# Mutating a nanobody against LptC

The target is the LPS export ABC transporter periplasmic protein LptC from Flavobacterium.

Target sequence: MKKLFLLILIGTSFGAYCQKKKPAAKTSAAKTVLTKSGDLSAELSERKDNYRFYVITGKDTLTAKTISKQNGAPTNVKITPFNGGTAKLQAISWVEKKTVGDAKSKLENISETHTEVWDAATKTRVYENVQMVNNISEVVWLDPNKTASKTVEKIKRDGCECSINPDGDIVLKNKTQESRLKYDPVTQKFVPRK

Starting nanobody, numbered sequentially along the chain: QVQLQESGGGLVQAGGSLRLSCTASGRTYYVKSMGWFRQAPGKEREFVATVSLSLGSTDYADSVKGRFTISRDNAKNTVYLQMNSLKPEDTAVYYCAANSSSLVDFAAAYAYWGQGTQVTVSS

A model of the two together, with the target as the first chain:
Amino acid sequence: MKKLFLLILIGTSFGAYCQKKKPAAKTSAAKTVLTKSGDLSAELSERKDNYRFYVITGKDTLTAKTISKQNGAPTNVKITPFNGGTAKLQAISWVEKKTVGDAKSKLENISETHTEVWDAATKTRVYENVQMVNNISEVVWLDPNKTASKTVEKIKRDGCECSINPDGDIVLKNKTQESRLKYDPVTQKFVPRK
Amino acid sequence: QVQLQESGGGLVQAGGSLRLSCTASGRTYYVKSMGWFRQAPGKEREFVATVSLSLGSTDYADSVKGRFTISRDNAKNTVYLQMNSLKPEDTAVYYCAANSSSLVDFAAAYAYWGQGTQVTVSS
Repeated sequence: MKKLFLLILIGTSFGAYCQKKKPAAKTSAAKTVLTKSGDLSAELSERKDNYRFYVITGKDTLTAKTISKQNGAPTNVKITPFNGGTAKLQAISWVEKKTVGDAKSKLENISETHTEVWDAATKTRVYENVQMVNNISEVVWLDPNKTASKTVEKIKRDGCECSINPDGDIVLKNKTQESRLKYDPVTQKFVPRK
Repeated sequence: QVQLQESGGGLVQAGGSLRLSCTASGRTYYVKSMGWFRQAPGKEREFVATVSLSLGSTDYADSVKGRFTISRDNAKNTVYLQMNSLKPEDTAVYYCAANSSSLVDFAAAYAYWGQGTQVTVSS
């Protein structure tokens, strides 16, 4: 239990830049419950310079991540129970949005759809996926002296679209492939369905 | 964009050991797993090992199980492949790969690739 809690705090980012100092400040903003299903809740805490997004079961924090206030709070937060064979699973999904660059040269509006799957009995994360959709607006010069330009709009997708079928399989799609994964409750892994 | 930089390849005698490393840079927030593939001359690229960066779970090709160990150092955005008891058939270019999903034993799931590092095992 305490190892899991510590691991969750460390696993919020590369570089493990955890705050060691206990805050002595007056109350941080209260946690807001974004959604609940079964034993799991998705919660958001506003901090001085960022948001902390949590997945919580009872008193245990299963995962936590830091989100810049410049990007806003996560949206479209859902917890969806489903069965992977005999295992009771819960899918947690949410969207993060960010804007990069500037309109005078290249502007990127990035939408990230995050999916995590948790095994309810073991309280462990057994799957995760991120799909990025990038709406790009770019100024392209028509001549080498930059006297004429046009704005080109395009959409780039990175990673796979992740969906959960009614039978409990995960379907991953990109431009060229679709893959179907089944849950093996013995190994606690999603594996390719042949 | 994510950039992957491999190191640690080289020439080693059979029975020897090498340790490969791969460091991710750029938009690494999206990287959920990293792994290794290899390609010998005239052969298809094959899966070697993978690790989920947040979950810590690992998977290995049967041909390397018990000899190779993949590990991670999240503080350095780096994964390692410790290769022990090397055999001439382990000779290949080893590629680091990364993806935004925690399932990882097929190449099409991997969006980001390193340039490769040569491993040569002499008999």

All structures and effects on binding described here are computed, not measured.

## L55A, S100F and S102N

This candidate is strongly disfavored by the calculation. In the starting baseline, CDR2 residue L55 rests against target R125 and V126, while CDR3 serines S100 and S102 pair backbone to backbone with target V130 and E128. The candidate has no reliable pose, but larger side chains may crowd that pairing, and alanine offers less packing surface.

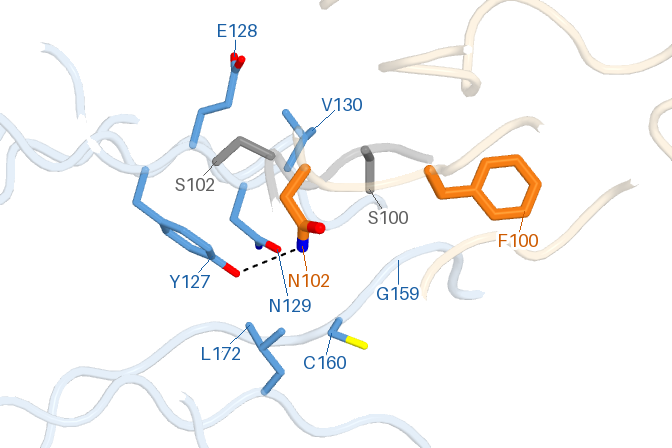
S100F and S102N near target Y127 to V130, with old side chains gray, new ones orange and target residues blue. Only one of the repeated predictions is pictured each time, with dashes for its possible hydrogen bonds; the text counts only contacts that most of the models share.

## S54T and S101T

These mutations are expected to hurt. Binder S54 hydrogen-bonds to target E128, and S101 in CDR3 grazes target Y127, E128, N129 and L172. Threonine keeps each hydroxyl and adds a methyl, but the resulting pose is too uncertain to explain the loss.

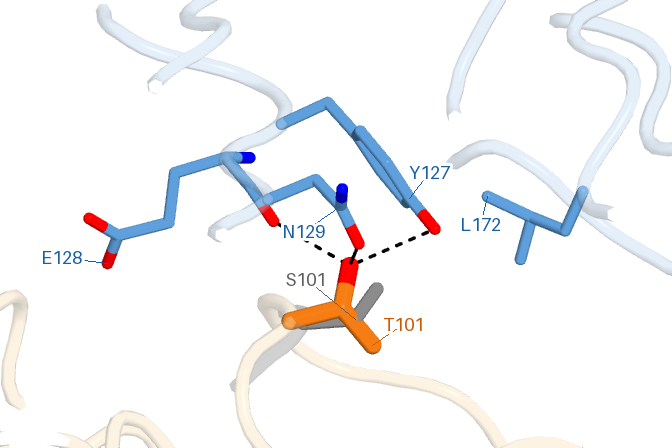
S101T beside target Y127, E128, N129 and L172.

## S101L, S102Y and Y112N

The candidate comes out far behind in the prediction, with no dependable pose. Bulky residues replace serines lying against the target strand around E128 and may not fit. Asparagine may also be too short to reproduce the packing and hydrogen bond of binder Y112 with target D158.

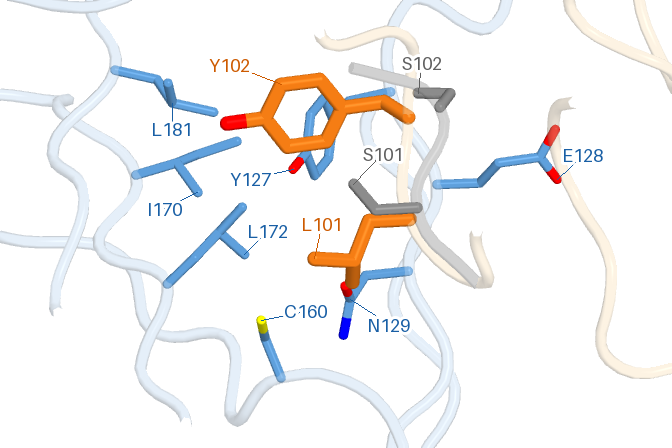
S102Y and S101L, laid onto the earlier design's pose, near target Y127, E128, N129 and L172.

## Y30F and A109L

This pair is predicted to stabilize the complex and becomes the baseline. In CDR1, Y30 hydrogen-bonds to target E112 and packs against E112 and M132; without the hydroxyl, F30 lies against V130, M132 and D158, a partly nonpolar surface suited to a plain ring. In CDR3, A109 has no lasting contact, whereas leucine brushes target C160, N174, Q177 and S179. Binder S101 also gains packing with target N129. Either mutation could supply the benefit.

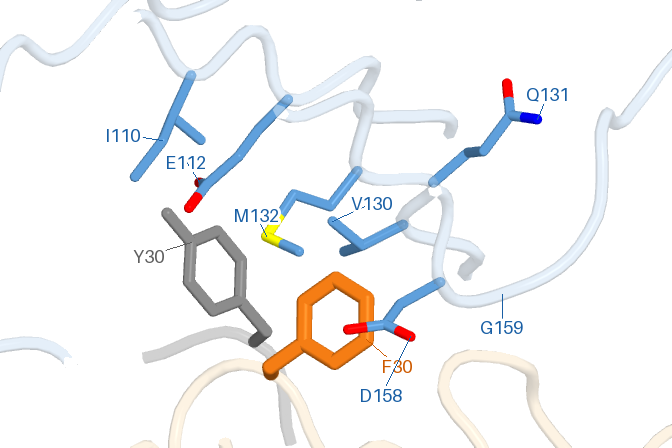
Y30F among target E112, V130, M132 and D158.

## Y29E and S101N

The calculation disfavors this combination. Binder Y29 in CDR1 now packs against and hydrogen-bonds to target E112, so glutamate here brings like charges together. N101 packs against target Y127 and N129 but loses the hydrogen bonds that serine makes to them. Both effects plausibly contribute.

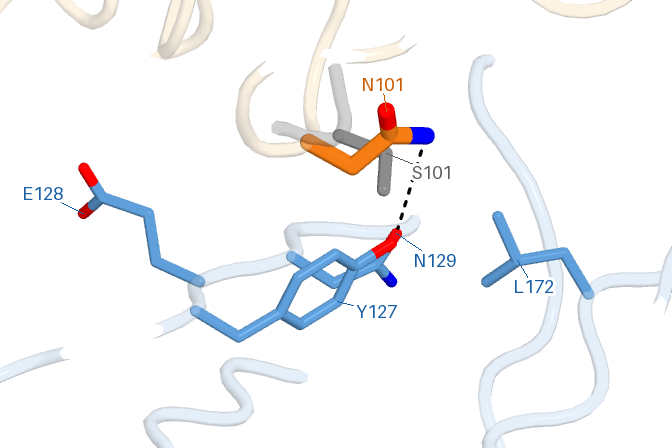
S101N beside target Y127 and N129.

## F30Y and L55Y

These mutations are predicted to destabilize the complex greatly. Binder Y30 keeps only target M132 from the partners of F30. Y55 trades packing on target V126 for E128, retains R125 and hydrogen-bonds to E116. The pose shifts, and binder K32 loses its salt bridge to target E128, as S54 loses its hydrogen bond. New contacts, including a salt bridge from binder D59 to target K189, apparently fail to compensate.

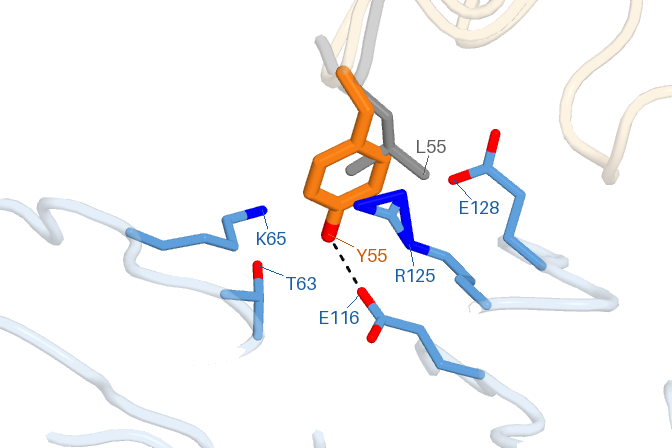
L55Y near target E116, R125 and E128, with the old binder laid onto the new pose.

## Y29S and F106L

This candidate comes out ahead in the prediction and is carried forward. S29 gives up the tyrosine's contacts with target E112. In CDR3, F106 packs against target S179 and P192, while leucine only skims S179. Binder S101 also loses packing with target N129. The contacts do not explain the gain, though both aromatic rings appear dispensable.

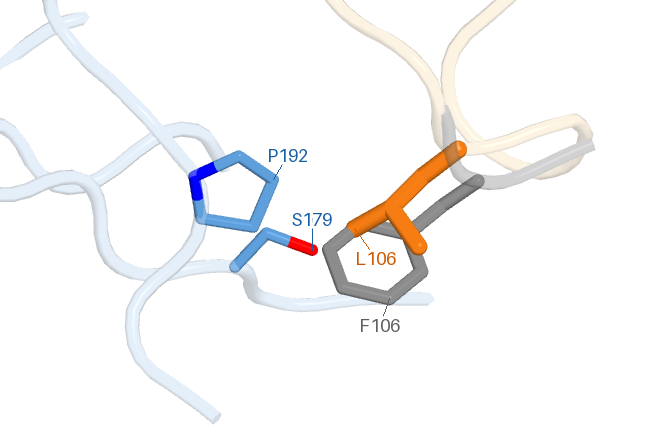
F106L near target S179 and P192.

## V31L, K32R and S101T

The predicted binding is essentially unchanged, so the baseline stays. Neither residue at binder position 31 holds a target contact. R32 in CDR1 preserves the lysine's salt bridge to target E128 and packing on E128 and V130, but approaches the positive K65. T101 keeps the hydrogen bond to target N129, adds bonds to Y127 and the E128 backbone, and packs on N129 and L172, with no net reward for the candidate.

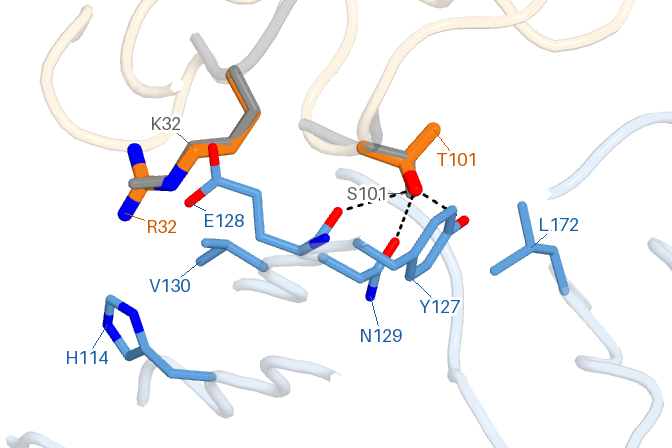
S101T and K32R around target Y127 to V130 and L172.

## S29G and S101I

This pair is expected to hurt considerably. Binder position 29 remains out of steady contact, although glycine could loosen CDR1. I101 packs against target Y127, C160 and L172 but cannot make serine's hydrogen bond to N129. Hydrophobic contact seems a poor substitute for the hydroxyl.

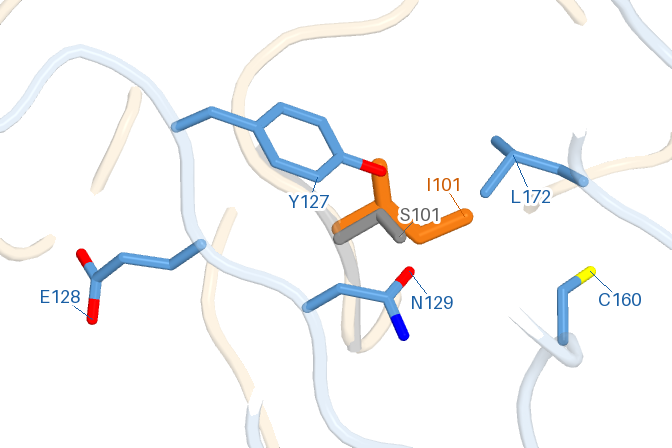
S101I among target Y127, N129, C160 and L172.

## S101F, L106P and L109V

The calculation strongly disfavors these CDR3 mutations. F101 replaces the hydrogen bond to target N129 with packing on N129 and L172, P106 loses the light touch on S179, and V109 packs on Q177 instead of S179. The pose shifts: binder S102 stops packing on target Y127, and binder R27 moves its salt bridge from target E108 to E112. The bulky ring or the rigid proline may displace the loop.

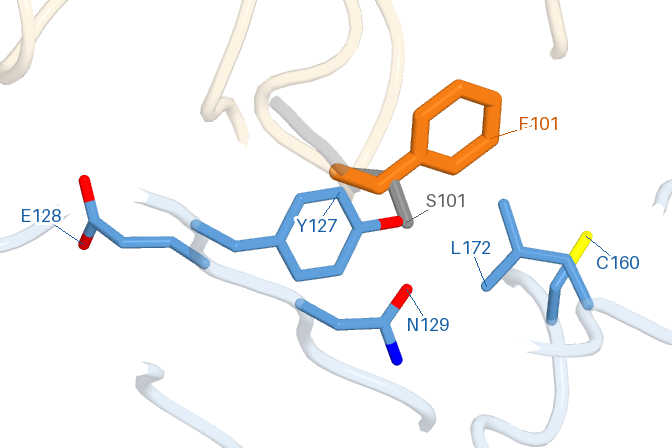
S101F beside target Y127, N129 and L172.

## L55F, S100R and A108D

This candidate falls far behind in the prediction and has no trustworthy pose. Binder L55 and S100, which meet target R125, V126 and V130, both grow larger. A108 in CDR3, which packs on target Q177 and makes a backbone hydrogen bond with N174, acquires a charge. Any of these could disturb the fit.

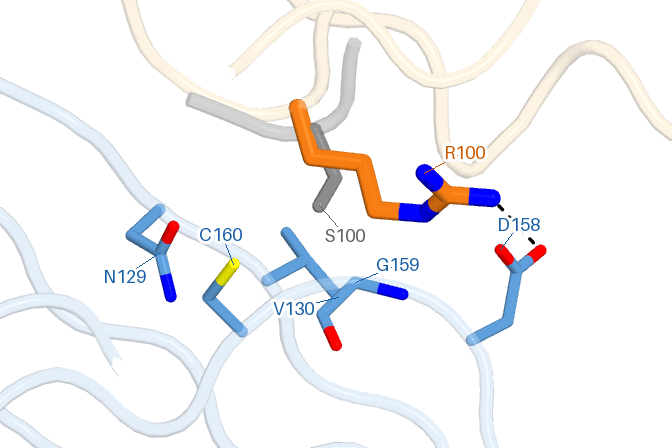
S100R near target V130 and D158.

## S100R, S102G and L103A

Together these CDR3 mutations are predicted to be heavily destabilizing. R100 gains a salt bridge to target D158, and backbone pairing with V130 and E128 survives, but the additional hydrogen bonds from the serines to that backbone disappear. G102 also loses packing on target Y127, and A103 only grazes F190 where leucine packed on K189. The pose shifts, separating binder F30 from target V130. The salt bridge seems unable to offset these losses.

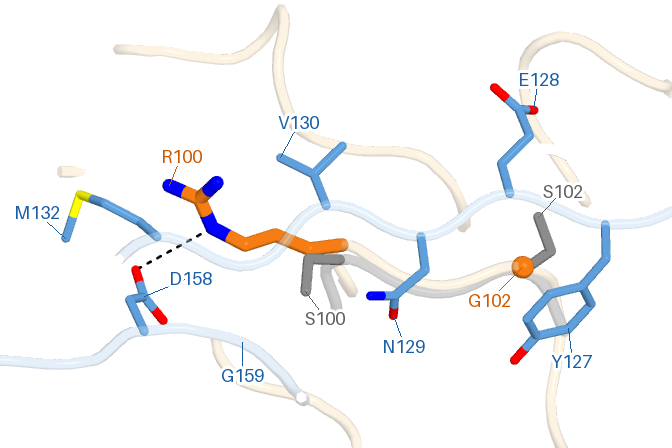
S100R and S102G near target Y127, E128, V130 and D158.

## K32R, D105T and A111D

This set is favored by the calculation and becomes the baseline. R32 keeps the lysine's contacts with target E128 and V130, this time without nearing K65. In CDR3, T105 removes a charge and touches target P192 more lightly than aspartate. Unlike alanine, D111 reaches the target, packing on D158 and hydrogen-bonding to the G159 backbone despite the neighboring like charge. Binder L109 gains packing on target Q177. No single mutation can be credited.

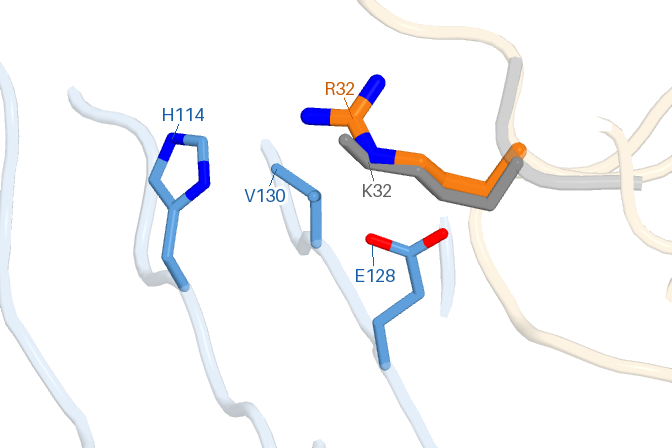
K32R beside target H114, E128 and V130.

## S101T and A107R

These mutations are expected to hurt. T101 retains serine's contacts with target Y127 and N129 and adds a hydrogen bond to the E128 backbone, while binder position 107 stays clear of the target. However, binder L109 loses packing on target C160, and D111 on D158, suggesting a less snug CDR3.

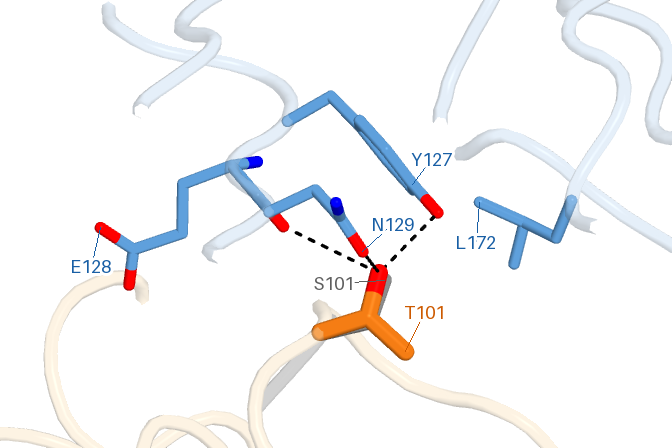
S101T beside target Y127, E128, N129 and L172.

## R27L, S100R and S101T

The candidate trails far behind in the prediction. Binder R27 in CDR1 only brushes target I110 and M132, whereas S100 and S101 hydrogen-bond to V130, Y127 and N129. With no credible pose the cause is uncertain, though every candidate replacing S100 fares very poorly.

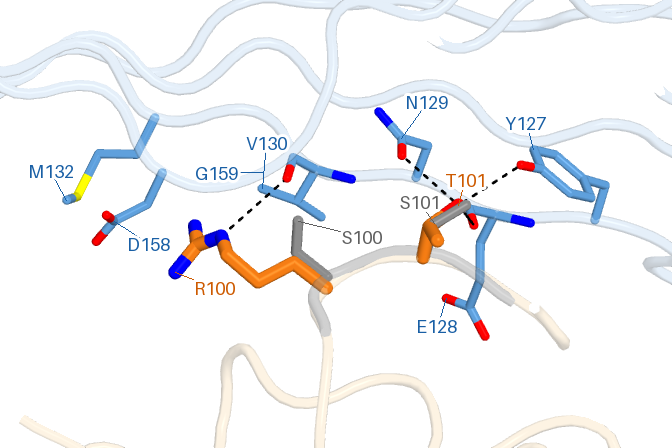
S100R and S101T near target Y127 to V130 and D158.

## R27K and L109F

The calculation is indifferent to this pair, and the baseline stands. K27 loses arginine's faint contact with target I110 and M132. F109 extends leucine's packing on target C160 and Q177 to L172, N174, E178 and S179. The ring appears to fit, without an evident advantage.

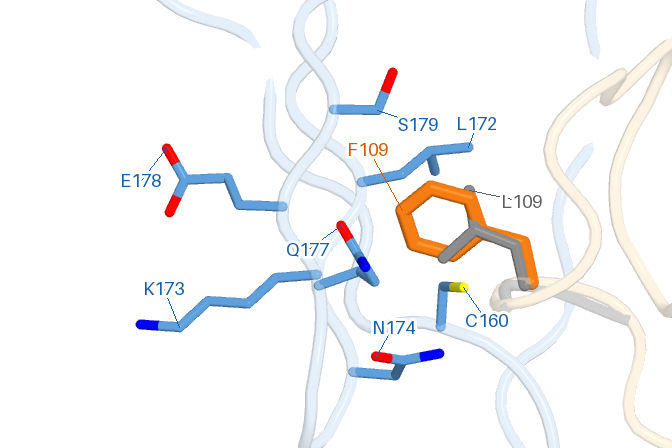
L109F among target C160, L172, N174 and Q177 to S179.

## The resulting design

The best design carries Y29S, Y30F, K32R, D105T, F106L, A109L and A111D. It has a confidently modelled interface and is predicted to bind far better than the start.

Final sequence: QVQLQESGGGLVQAGGSLRLSCTASGRTSFVRSMGWFRQAPGKEREFVATVSLSLGSTDYADSVKGRFTISRDNAKNTVYLQMNSLKPEDTAVYYCAANSSSLVTLAALYDYWGQGTQVTVSS

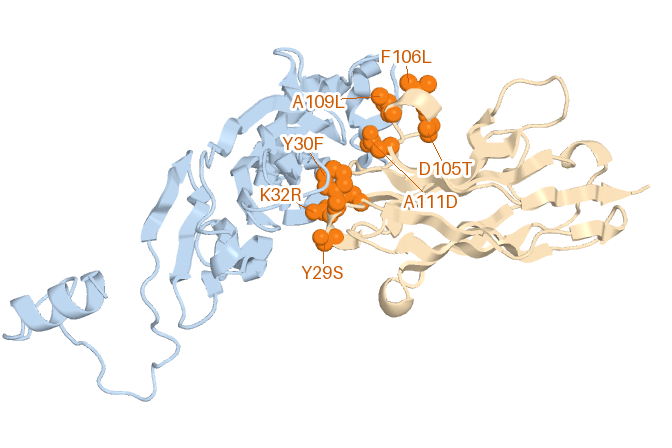
The whole final complex, with the target pale blue, the binder pale orange and side chains differing from the start as orange spheres.

## What LptC wants from a binder

The predictions favor serines at binder positions 100 to 102, where backbone pairing and small hydroxyl side chains engage the target strand from Y127 to V130. Replacements, always tested alongside other mutations, never come out ahead; threonine at 101 is at best part of a neutral candidate.

Around this core, the favored binder has phenylalanine at 30 against target V130 and M132, a positive residue at 32 and serine at 54 for target E128, and leucine at 55 against target R125 and V126. It retains the backbone bond from T58 to target K189, alanine at 108 by target N174 and Q177, and tyrosine at 112 on target D158. Leucine or phenylalanine suits position 109 near target C160, and aspartate at 111 is accepted beside target G159.

The calculations argue against bulk at binder positions 100 to 102, aromatic rings at 55, and an acid at 29 facing target E112. Added contacts do not appear to pay when the hydrogen bonds to the central target strand are sacrificed.